Student: How does an antibody grip a site where positive and negative charges crowd around exposed hydrophobic side chains? My target is a transcriptional regulator, and my binder is an antibody Fv.

The target is: MRMTIGERIKIMRESERLTSLPDTAKMLGLNRDALWRYESGKTIPNAEVIEQILNNPRFEKYALWFMTGKIAPESGQIAPALAHYGQEPTDLPPSERKIG

The starting design is: VH: QVQLVQSGAEVKKPGASVKVSCKASGYTNINHDINWMRQAPGQGLEWMGWIIPANGRKTYADKFQGRVTFTLDTSISTAYMELSRLRSDDTAVYYCARVHDDDFDSPGGFYIWGQGTLVTVSS VL: DVVMTQSPLSLPVTLGQPASISCRSSQSLLDRYGETQLHWYLQKPGQSPQLLIYLVSNRASGVPDRFSGSGSGTDFTLKISRVEAEDVGVYYCMQESKYSDTFGQGTKLEIK

Computed backbone of the complex, before any changes:
């Protein structure tokens, strides 16, 4: 199952040990509720927001992973530490399971 | 200015289904969830779930799981809520609502509400 | 689900006097990341609900400064410093989470 954009943001944030959403939003220049909504999957960030997040010095090393799932360690592009461990259970309610 | 305009009042018999529409007029951001609530006469608000127009991801409140379906017609900027196997206690005003539309880092809370759709279920 | 309990359920107030509405959650709304998704709405007679306060204490656009919100953890309060006739209606607190939003039962504010 492909991770949502919000799940990837959360993985990067937690891999950087940024446990405070208000502080992380402030660091990224975002409204604190917006970051919560992105990570919760209630709002899809637009390209400008994604660029703003990935240009941050804490996250730019994950940009290739974020966009493609690939890495290039020889170019300084790596996966977040929690990329292999921390995929959350699906956040969809039971109603999304009722298919043929 | 964005407005959410809902379909008109409906009268249904027990066992039937109802489909309420919620059309966004004006400029709207399809990346935000559209939430559905209801309010029985003289009672409080009850959340039913949400859907994101841009990708169709959705969540149903447990109480309505198996009876409610959210759908979209993005060509006319419209979300739908369908409630099946209606009972008399489904009589309520149904609302769609969402966060503010003016950017992707808007404050939380449901800033924009539809006008409500009365659904009456009576035999 | 998180249960939201409001008190009082009925609040008669004299014009110009303060009013206070309590909202309690069945579990802490402060997540481990420091977020508290607690909002307040007013439903005036015959109207759709309108947002008053978001994220505990922030007034929505156009809301007069006589409205204020406060609280943390499980206990939250909406205050109106001087009640006006246009403030009549039912006030709801709401918690927002990833899978479930829940409203309090409502507090009906009336001018006595």
């Amino acid at each position: 199952m492909r991770m949502t954009i919000g799940e990837r943001i959360k993985i990067m944030r937690e891999s950087e040990r940024l446990t405070s959403l208000p502080d992380t939003a402030k660091m990224l220049g975002l409204n604190r509720d917006a970051l919560w909504r992105y990570e919760s999957g209630k709002t899809i960030p637009n390209a400008e927001v994604i660029e703003q997040i990935l240009n941050n010095p804490r996250f730019e090393k994950y940009a290739l992973w974020f966009m493609t799932g690939k890495i290039a360690p020889e170019s300084g592009q790596i996966a977040p530490a929690l990329a292999h461990y921390g995929q959350e259970p699906t956040d969809l309610p039971p109603s999304e399971r009722k298919i043929g | 200015q964005v407005q959410l305009v809902q379909s008109g009042a409906e009268v249904k018999k027990p066992g039937a289904s109802v489909k309420v529409s919620c059309k966004a007029s004006g400029y709207t951001n399809i990346n935000h969830d559209i939430n559905w609530m209801r309010q029985a006469p003289g009672q409080g608000l009850e959340w039913m779930g949400w859907i994101i127009p841009a990708n169709g991801r959705k969540t149903y409140a447990d109480k309505f799981q198996g009876r409610v379906t959210f759908t979209l017609d993005t060509s006319i900027s419209t979300a739908y809520m369908e409630l099946s196997r209606l009972r008399s206690d489904d009589t309520a005003v149904y609302y769609c609502a969402r966060v503010h539309d003016d950017d992707f880092d808007s404050p939380g809370g449901f800033y924009i509400w539809g006008q409500g759709t009365l659904v009456t279920v009576s035999s | 689900d998180v249960v939201m309990t409001q008190s009082p359920l009925s609040l008669p107030v004299t014009l110009g006097q303060p009013a206070s509405i309590s909202c309690r959650s069945s579990q802490s709304l402060l997540d481990r990341y420091g977020e508290t998704q607690l909002h307040w709405y007013l439903q005036k007679p015959g109207q759709s609900p309108q947002l008053l306060i978001y994220l505990v204490s922030n007034r929505a656009s156009g809301v007069p400064d006589r409205f204020s919100g406060s609280g943390s953890g499980t206990d939250f309060t909406l205050k109106i410093s001087r009640v006006e006739a246009e403030d009549v209606g039912v006030y709801y607190c709401m918690q927002e989470s990833k899978y479930s939003d829940t409203f309090g039962q409502g507090t009906k504010l009336e001018i006595k």

Tutor: It has to cover the greasy surfaces while placing charges carefully, since a group that attracts one neighbour may repel the next. Every structure and binding outcome we discuss is computed, not measured. Numbering runs sequentially along each chain; binder residues carry VH or VL, and all others are the target's.

Student: The first mutant changes VH aspartate 105 to glycine, VL glutamine 37 to arginine and VL tyrosine 99 to asparagine. The originals touch target Asn31, Trp36 and the stretch from Thr90 to Pro93, respectively. How does it bind compared with the start?

Tutor: It is predicted to bind more tightly, and becomes the running best, on which further mutations build. VH Gly105 hydrogen-bonds through its backbone to target Asn31, VL Arg37 adds a salt bridge to target Asp33, and VL Asn99 has no lasting contact. Reducing negative charge near target Asp33 may help, but no single mutation can take the credit.

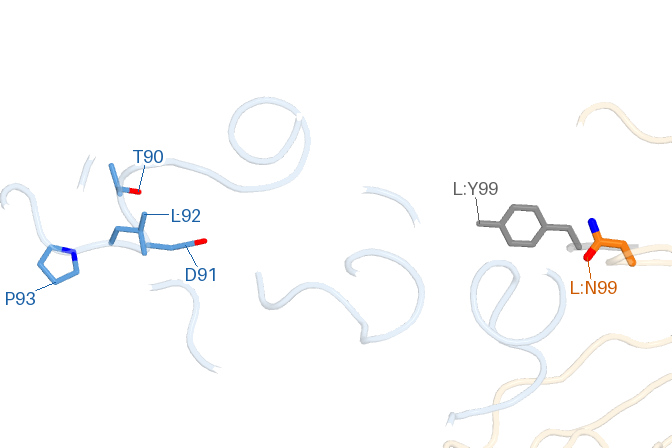
VL tyrosine 99 to asparagine, with the old side chain gray, the new one orange and target Thr90 to Pro93 blue. Here and below, any dashes link polar atoms that lie close in one sampled model; some don't hold up in repeat predictions, and the text doesn't count them.

Student: Take VH phenylalanine 104 to tyrosine, VH glycine 105 to tryptophan and VL arginine 37 to glutamine. The phenylalanine touches target Leu30 and Gln52, both VH backbones bond to target Asn31, and the arginine pairs with target Asp33. Stronger or weaker?

Tutor: Weaker, in the prediction. VH Tyr104 shifts to Tyr38 and Val49, VH Trp105 rests against target Asn31, and the salt bridge becomes a hydrogen bond. Extra bulk may displace the VH loop, though the effects are entangled.

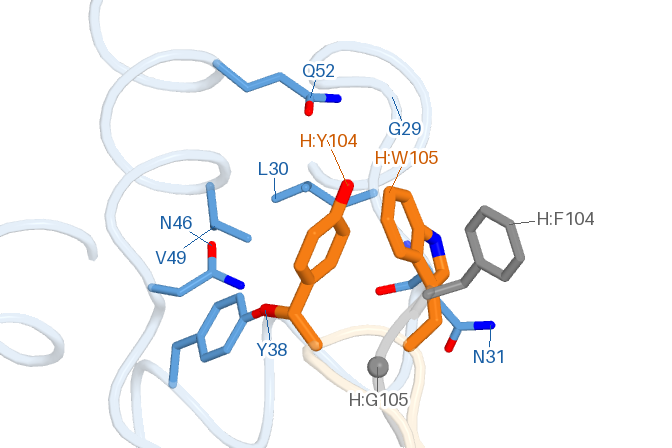
VH phenylalanine 104 to tyrosine and glycine 105 to tryptophan near target Asn31, Tyr38 and Val49, with the old binder overlaid on the new pose.

Student: What is the impact of VH isoleucine 52 to tyrosine, VL arginine 37 to leucine and VL serine 97 to tyrosine? The isoleucine lies against Lys42, the arginine meets target Asp33 and Trp36, and the serine grazes Trp36 and Lys42.

Tutor: Strongly negative, by computation. No reliable binding arrangement emerges, so crowding by two new rings around Lys42 is only a guess.

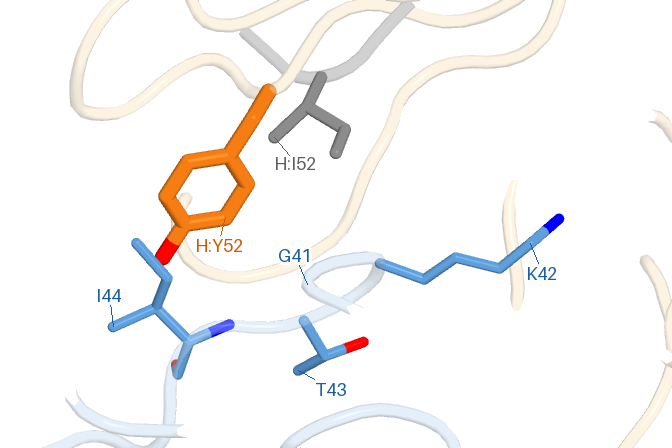
VH isoleucine 52 to tyrosine beside target Gly41 to Ile44.

Student: How is recognition affected by VH asparagine 31 to valine, VH aspartate 103 to tyrosine and VL glycine 34 to valine? The asparagine holds Ile44, the aspartate sits near the like-charged Glu48, and the glycine brushes Pro22.

Tutor: Predicted recognition suffers. VH Val31 keeps the backbone bond and packing with Ile44, and VH Tyr103 only skims the target. VL Val34 meets Leu21 and Trp36, while VL Tyr33 loses its packing against Leu21, so the added side chain may disturb that loop.

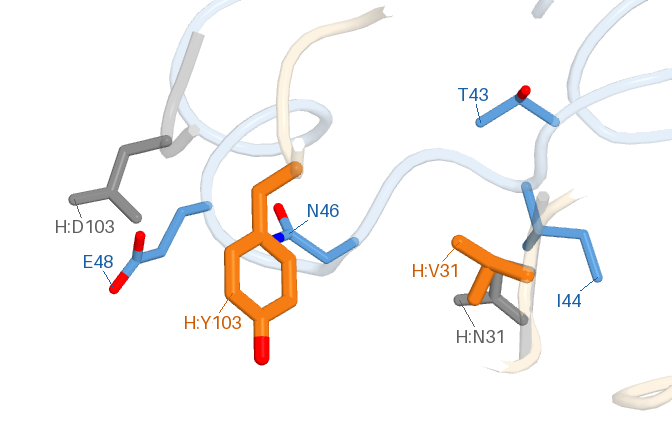
VH asparagine 31 to valine and aspartate 103 to tyrosine near target Ile44 and Glu48.

Student: VL Tyr33 lies against Leu21, and their backbones share a hydrogen bond. Is VL tyrosine 33 to isoleucine worth synthesizing for tighter binding?

Tutor: Probably not; modelled binding looks unchanged, so the running best stays. Isoleucine keeps both interactions, suggesting that the aromatic ring is dispensable.

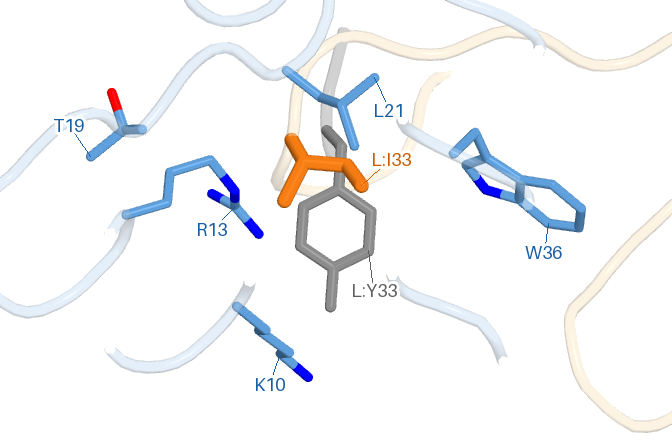
VL tyrosine 33 to isoleucine near target Lys10, Arg13 and Leu21.

Student: VL Glu96 touches Trp36 and pairs with target Arg37, but lies close to target Asp33. Does VL glutamate 96 to isoleucine retain, exceed or fall short of the running best's binding?

Tutor: It is expected to retain it, and is not adopted. Isoleucine still covers Trp36. Losing an attraction and a repulsion together may roughly cancel out.

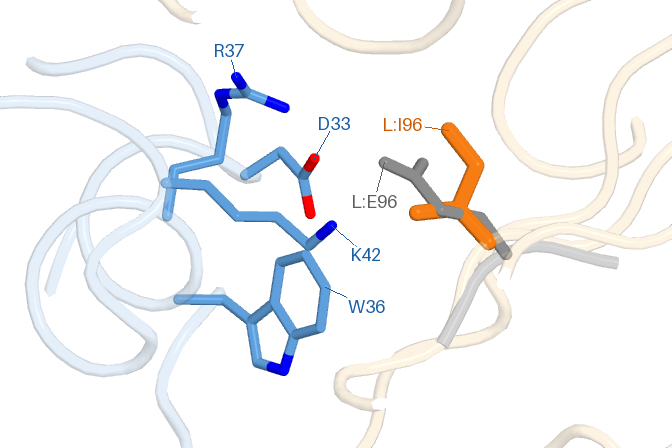
VL glutamate 96 to isoleucine among target Asp33, Trp36, Arg37 and Lys42.

Student: VL Leu55 rests against target Arg32 and Asp33. How does the mutant with VL leucine 55 to glutamate compare?

Tutor: It is predicted to bind more weakly than the running best. The glutamate lands near target Asp33 without pairing with Arg32, apparently exchanging useful packing for repulsion.

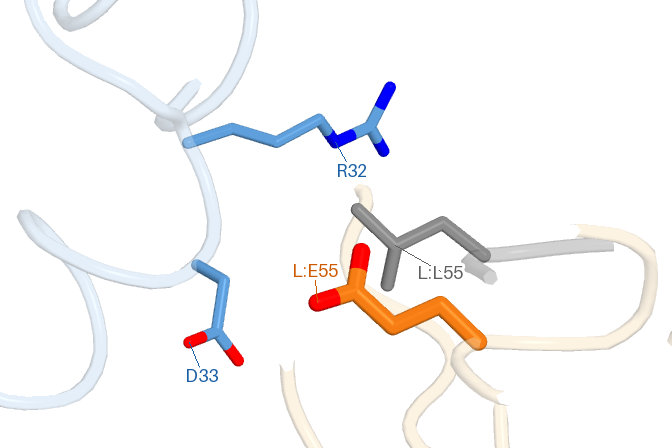
VL leucine 55 to glutamate beside target Arg32 and Asp33.

Student: VH Asp33 forms salt bridges with target Arg37 and Lys42, plus a backbone hydrogen bond with Lys42. Would VH aspartate 33 to proline give a stronger or weaker binder?

Tutor: Weaker, as modelled. Proline still touches Lys42, but the bridges and the hydrogen bond disappear. Proline has no backbone NH and restricts loop shape, either of which could break the backbone pairing.

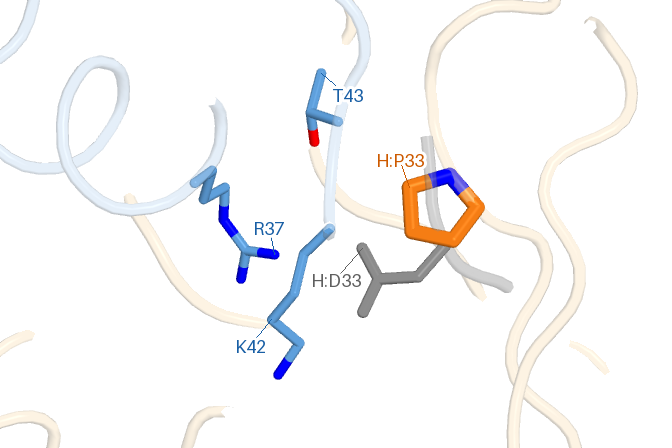
VH aspartate 33 to proline near target Arg37, Lys42 and Thr43.

Student: Consider VH histidine 32 to tyrosine, VH glycine 105 to phenylalanine and VL arginine 37 to tyrosine. The histidine touches Thr43, the glycine target Asn31, and the arginine target Asp33 and Trp36. What is the impact?

Tutor: Most likely very negative. The prediction settles on no dependable complex, leaving no contacts to explain the loss. Three added phenyl rings may be too much to accommodate.

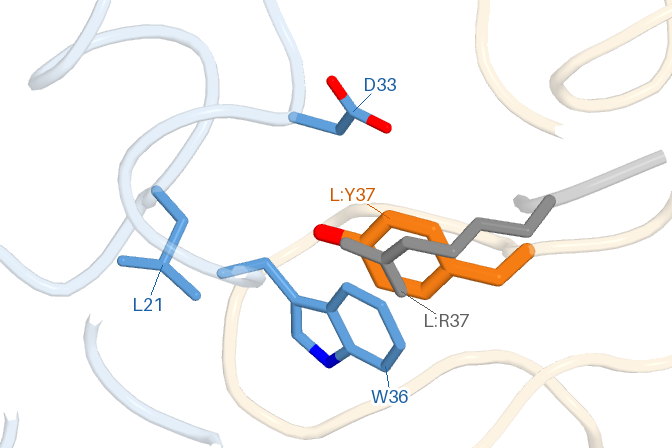
VL arginine 37 to tyrosine near target Leu21, Asp33 and Trp36.

Student: What happens to recognition with VH valine 99 to glutamine, VL tyrosine 33 to leucine and VL glutamate 96 to glutamine? The valine and glutamate both contact target Arg37, and the tyrosine holds Leu21.

Tutor: Computed recognition suffers badly, and the binder cannot be placed with confidence. Both VL positions tolerate isoleucine individually, which casts suspicion on VH Gln99 or the combination, without settling the cause.

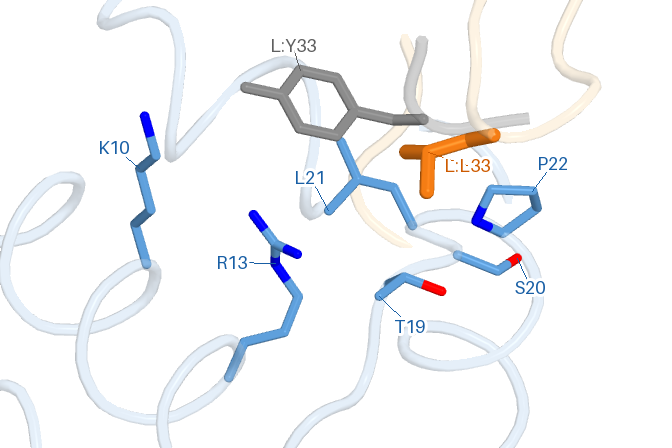
VL tyrosine 33 to leucine near target Arg13 and Leu21, with the mutant overlaid on the earlier design's pose.

Student: Is it worth synthesizing VH isoleucine 52 to leucine with VL tyrosine 33 to aspartate and VL arginine 37 to glutamine? Their present partners include target Lys42, Leu21 and Asp33, respectively.

Tutor: Yes, likely worth it: predicted binding improves, and this becomes the running best. VL Asp33 keeps Leu21 and gains salt bridges to Lys10 and Arg13, despite nearby Glu14 and Glu39. VH Leu52 settles against Ile44, the restored VL Gln37 hydrogen-bonds to target Asp33, and VH Arg57 now reaches Thr4. The new bridges are a plausible reason, although no mutant isolates them.

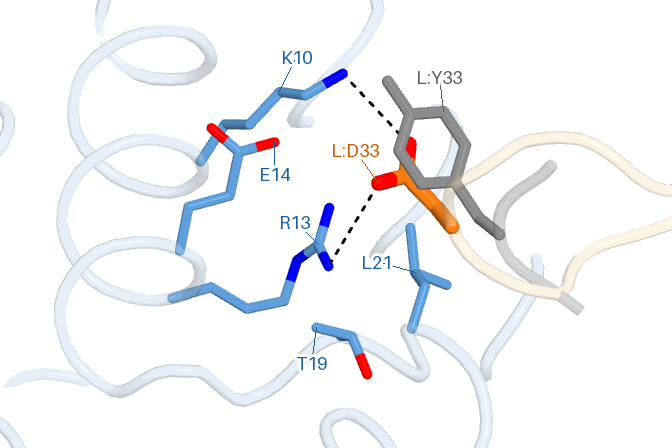
VL tyrosine 33 to aspartate among target Lys10, Arg13, Glu14 and Leu21.

Student: VL Gly34 only brushes Pro22. Does VL glycine 34 to proline retain, exceed or fall short of the running best's binding?

Tutor: It falls short in the prediction. Proline reaches Leu21, but neighbouring VL Asp33 loses its bridge to Lys10 and its packing against Arg13. Glycine's small size or flexibility may let the loop position its neighbour well.

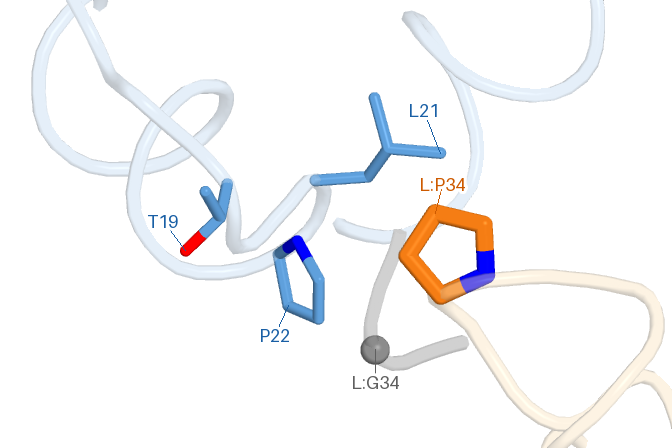
VL glycine 34 to proline near target Thr19, Leu21 and Pro22.

Student: VH Phe104 now lies against Val49. How does binding compare after VH phenylalanine 104 to tyrosine alone?

Tutor: The mutant is expected to bind much as the running best does, so phenylalanine stays. Tyrosine finds no persistent partner, suggesting that the Val49 contact contributes little.

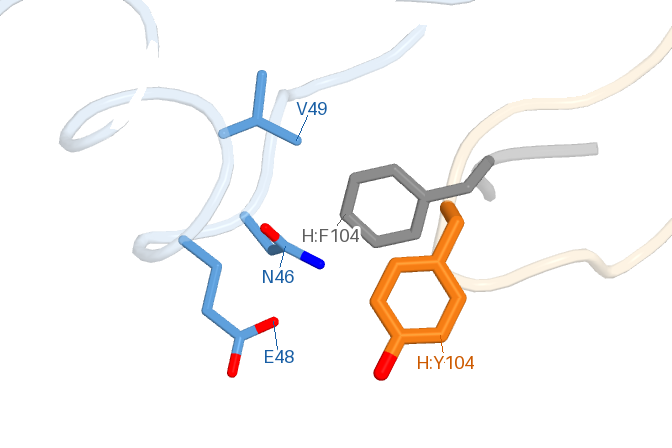
VH phenylalanine 104 to tyrosine near target Asn46, Glu48 and Val49.

Student: VH Asp33 currently pairs with target Arg37 and holds Lys42 through packing and a backbone bond. Is the binder stronger or weaker with VH aspartate 33 to asparagine?

Tutor: Stronger, by prediction, and it becomes the running best. Asparagine keeps both Lys42 interactions while giving up the salt bridge. The contacts alone don't explain the gain; perhaps a neutral amide costs less to withdraw from water than a carboxylate.

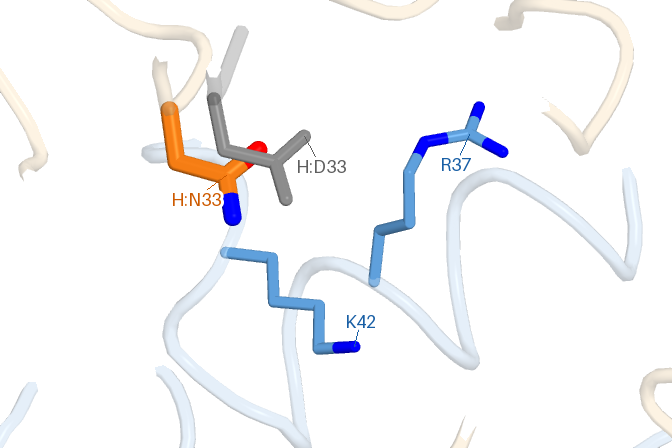
VH aspartate 33 to asparagine beside target Arg37 and Lys42.

Student: VH Asn55 just reaches Ile44. How would you describe the impact of VH asparagine 55 to tryptophan?

Tutor: Negative, according to the prediction. Tryptophan does lie against Ile44, so the contacts leave the loss unexplained. Fitting the large ring may cost more than its packing returns.

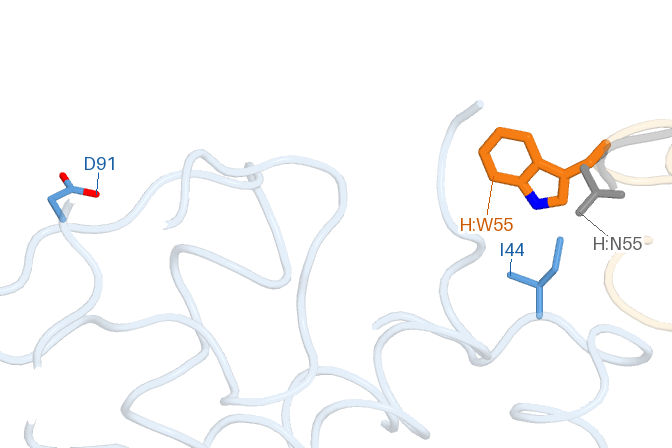
VH asparagine 55 to tryptophan near target Ile44 and Asp91.

Student: In this running best, VH Phe104 still touches Val49. What does VH phenylalanine 104 to tyrosine do to recognition here?

Tutor: Modelled recognition looks essentially the same, and the mutation is not kept. Tyrosine touches both Glu48 and Val49, but its hydroxyl seems to bring no net benefit.

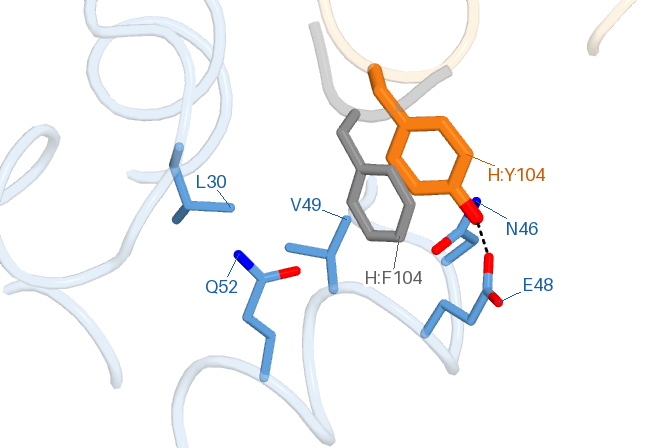
VH phenylalanine 104 to tyrosine among target Leu30, Glu48, Val49 and Gln52.

Student: Take VH glycine 56 to glutamine, VL glutamate 96 to tyrosine and VL aspartate 101 to glutamate. The glycine has no regular partner, both acids pair with Lys42, and VL Glu96 also touches Trp36. Worth synthesizing?

Tutor: No, it is predicted to bind worse. VH Gln56 gains no contact, VL Tyr96 keeps Trp36, and VL Glu101 merely grazes Lys42. Losing both salt bridges to that lysine is the likeliest cause, though the blame cannot be divided.

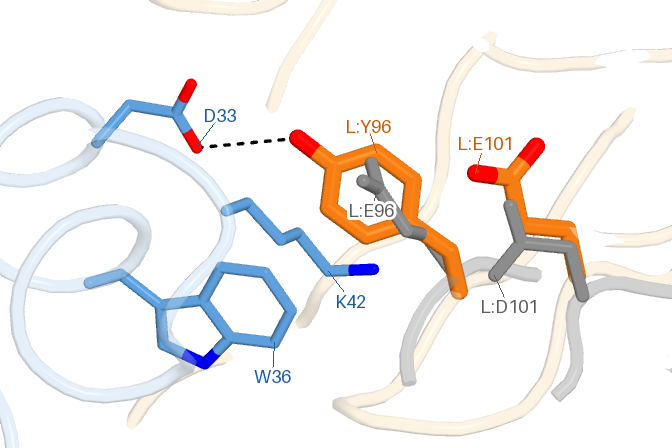
VL glutamate 96 to tyrosine and aspartate 101 to glutamate near target Asp33, Trp36 and Lys42.

Student: Consider VH asparagine 33 to tryptophan, VH arginine 57 to leucine and VL glycine 34 to tryptophan. The asparagine holds Lys42, the arginine touches Thr4, and the glycine skims Pro22 and Arg32. Does this retain, exceed or fall short of the running best's binding?

Tutor: It falls far short in the computation, with no trustworthy placement to inspect. Both tryptophans occupy positions already sensitive to substitution, so crowding is plausible.

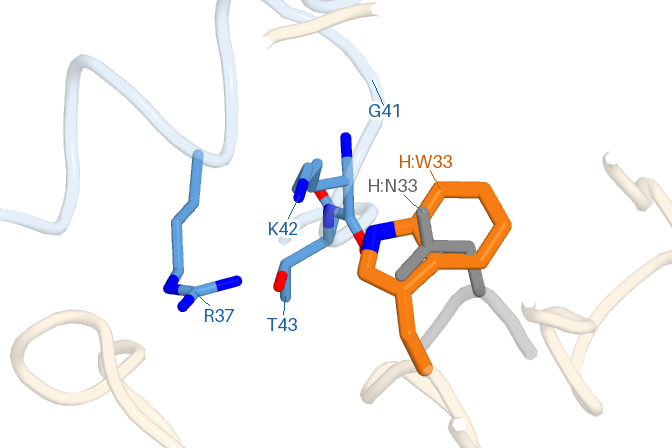
VH asparagine 33 to tryptophan near target Arg37 and Gly41 to Thr43.

Student: Which design is best overall?

Tutor: The one carrying VH Asn33, VH Leu52, VH Gly105, VL Asp33 and VL Asn99. It is predicted to bind far better than the start, with moderate confidence in the modelled interface.

Its sequence is: VH: QVQLVQSGAEVKKPGASVKVSCKASGYTNINHNINWMRQAPGQGLEWMGWILPANGRKTYADKFQGRVTFTLDTSISTAYMELSRLRSDDTAVYYCARVHDDDFGSPGGFYIWGQGTLVTVSS VL: DVVMTQSPLSLPVTLGQPASISCRSSQSLLDRDGETQLHWYLQKPGQSPQLLIYLVSNRASGVPDRFSGSGSGTDFTLKISRVEAEDVGVYYCMQESKNSDTFGQGTKLEIK

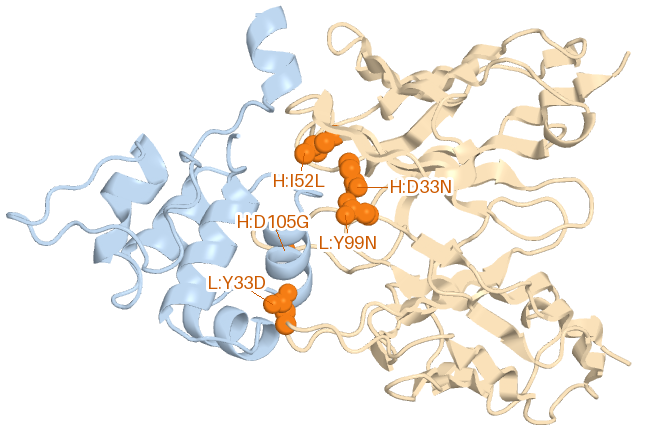
The whole final complex, with the target pale blue, the binder pale orange and side chains that differ from the start as orange spheres.

Student: So what does this target want from a binder?

Tutor: The predictions favor backbone pairing of VH positions 31 and 33 with target Ile44 and Lys42. Asparagine is preferred at VH 33, the only gain traced to a single mutation. Around Lys42, they favor keeping VH Trp50 for packing and acidic partners such as VL Asp101 and VL Glu96. Aliphatic side chains suit VH 52 by Ile44, VH 99 by target Arg37, and VL 55 by target Arg32 and Asp33.

They also favor a VL loop that follows Leu21, with glycine at VL 34 and probably aspartate at VL 33 facing Lys10 and Arg13. Glycine appears suitable at VH 105, while VH 104 accepts phenylalanine or tyrosine. They disfavor proline at VH 33 or VL 34, glutamate at VL 55, tryptophan at VH 55, and several large aromatic side chains introduced together.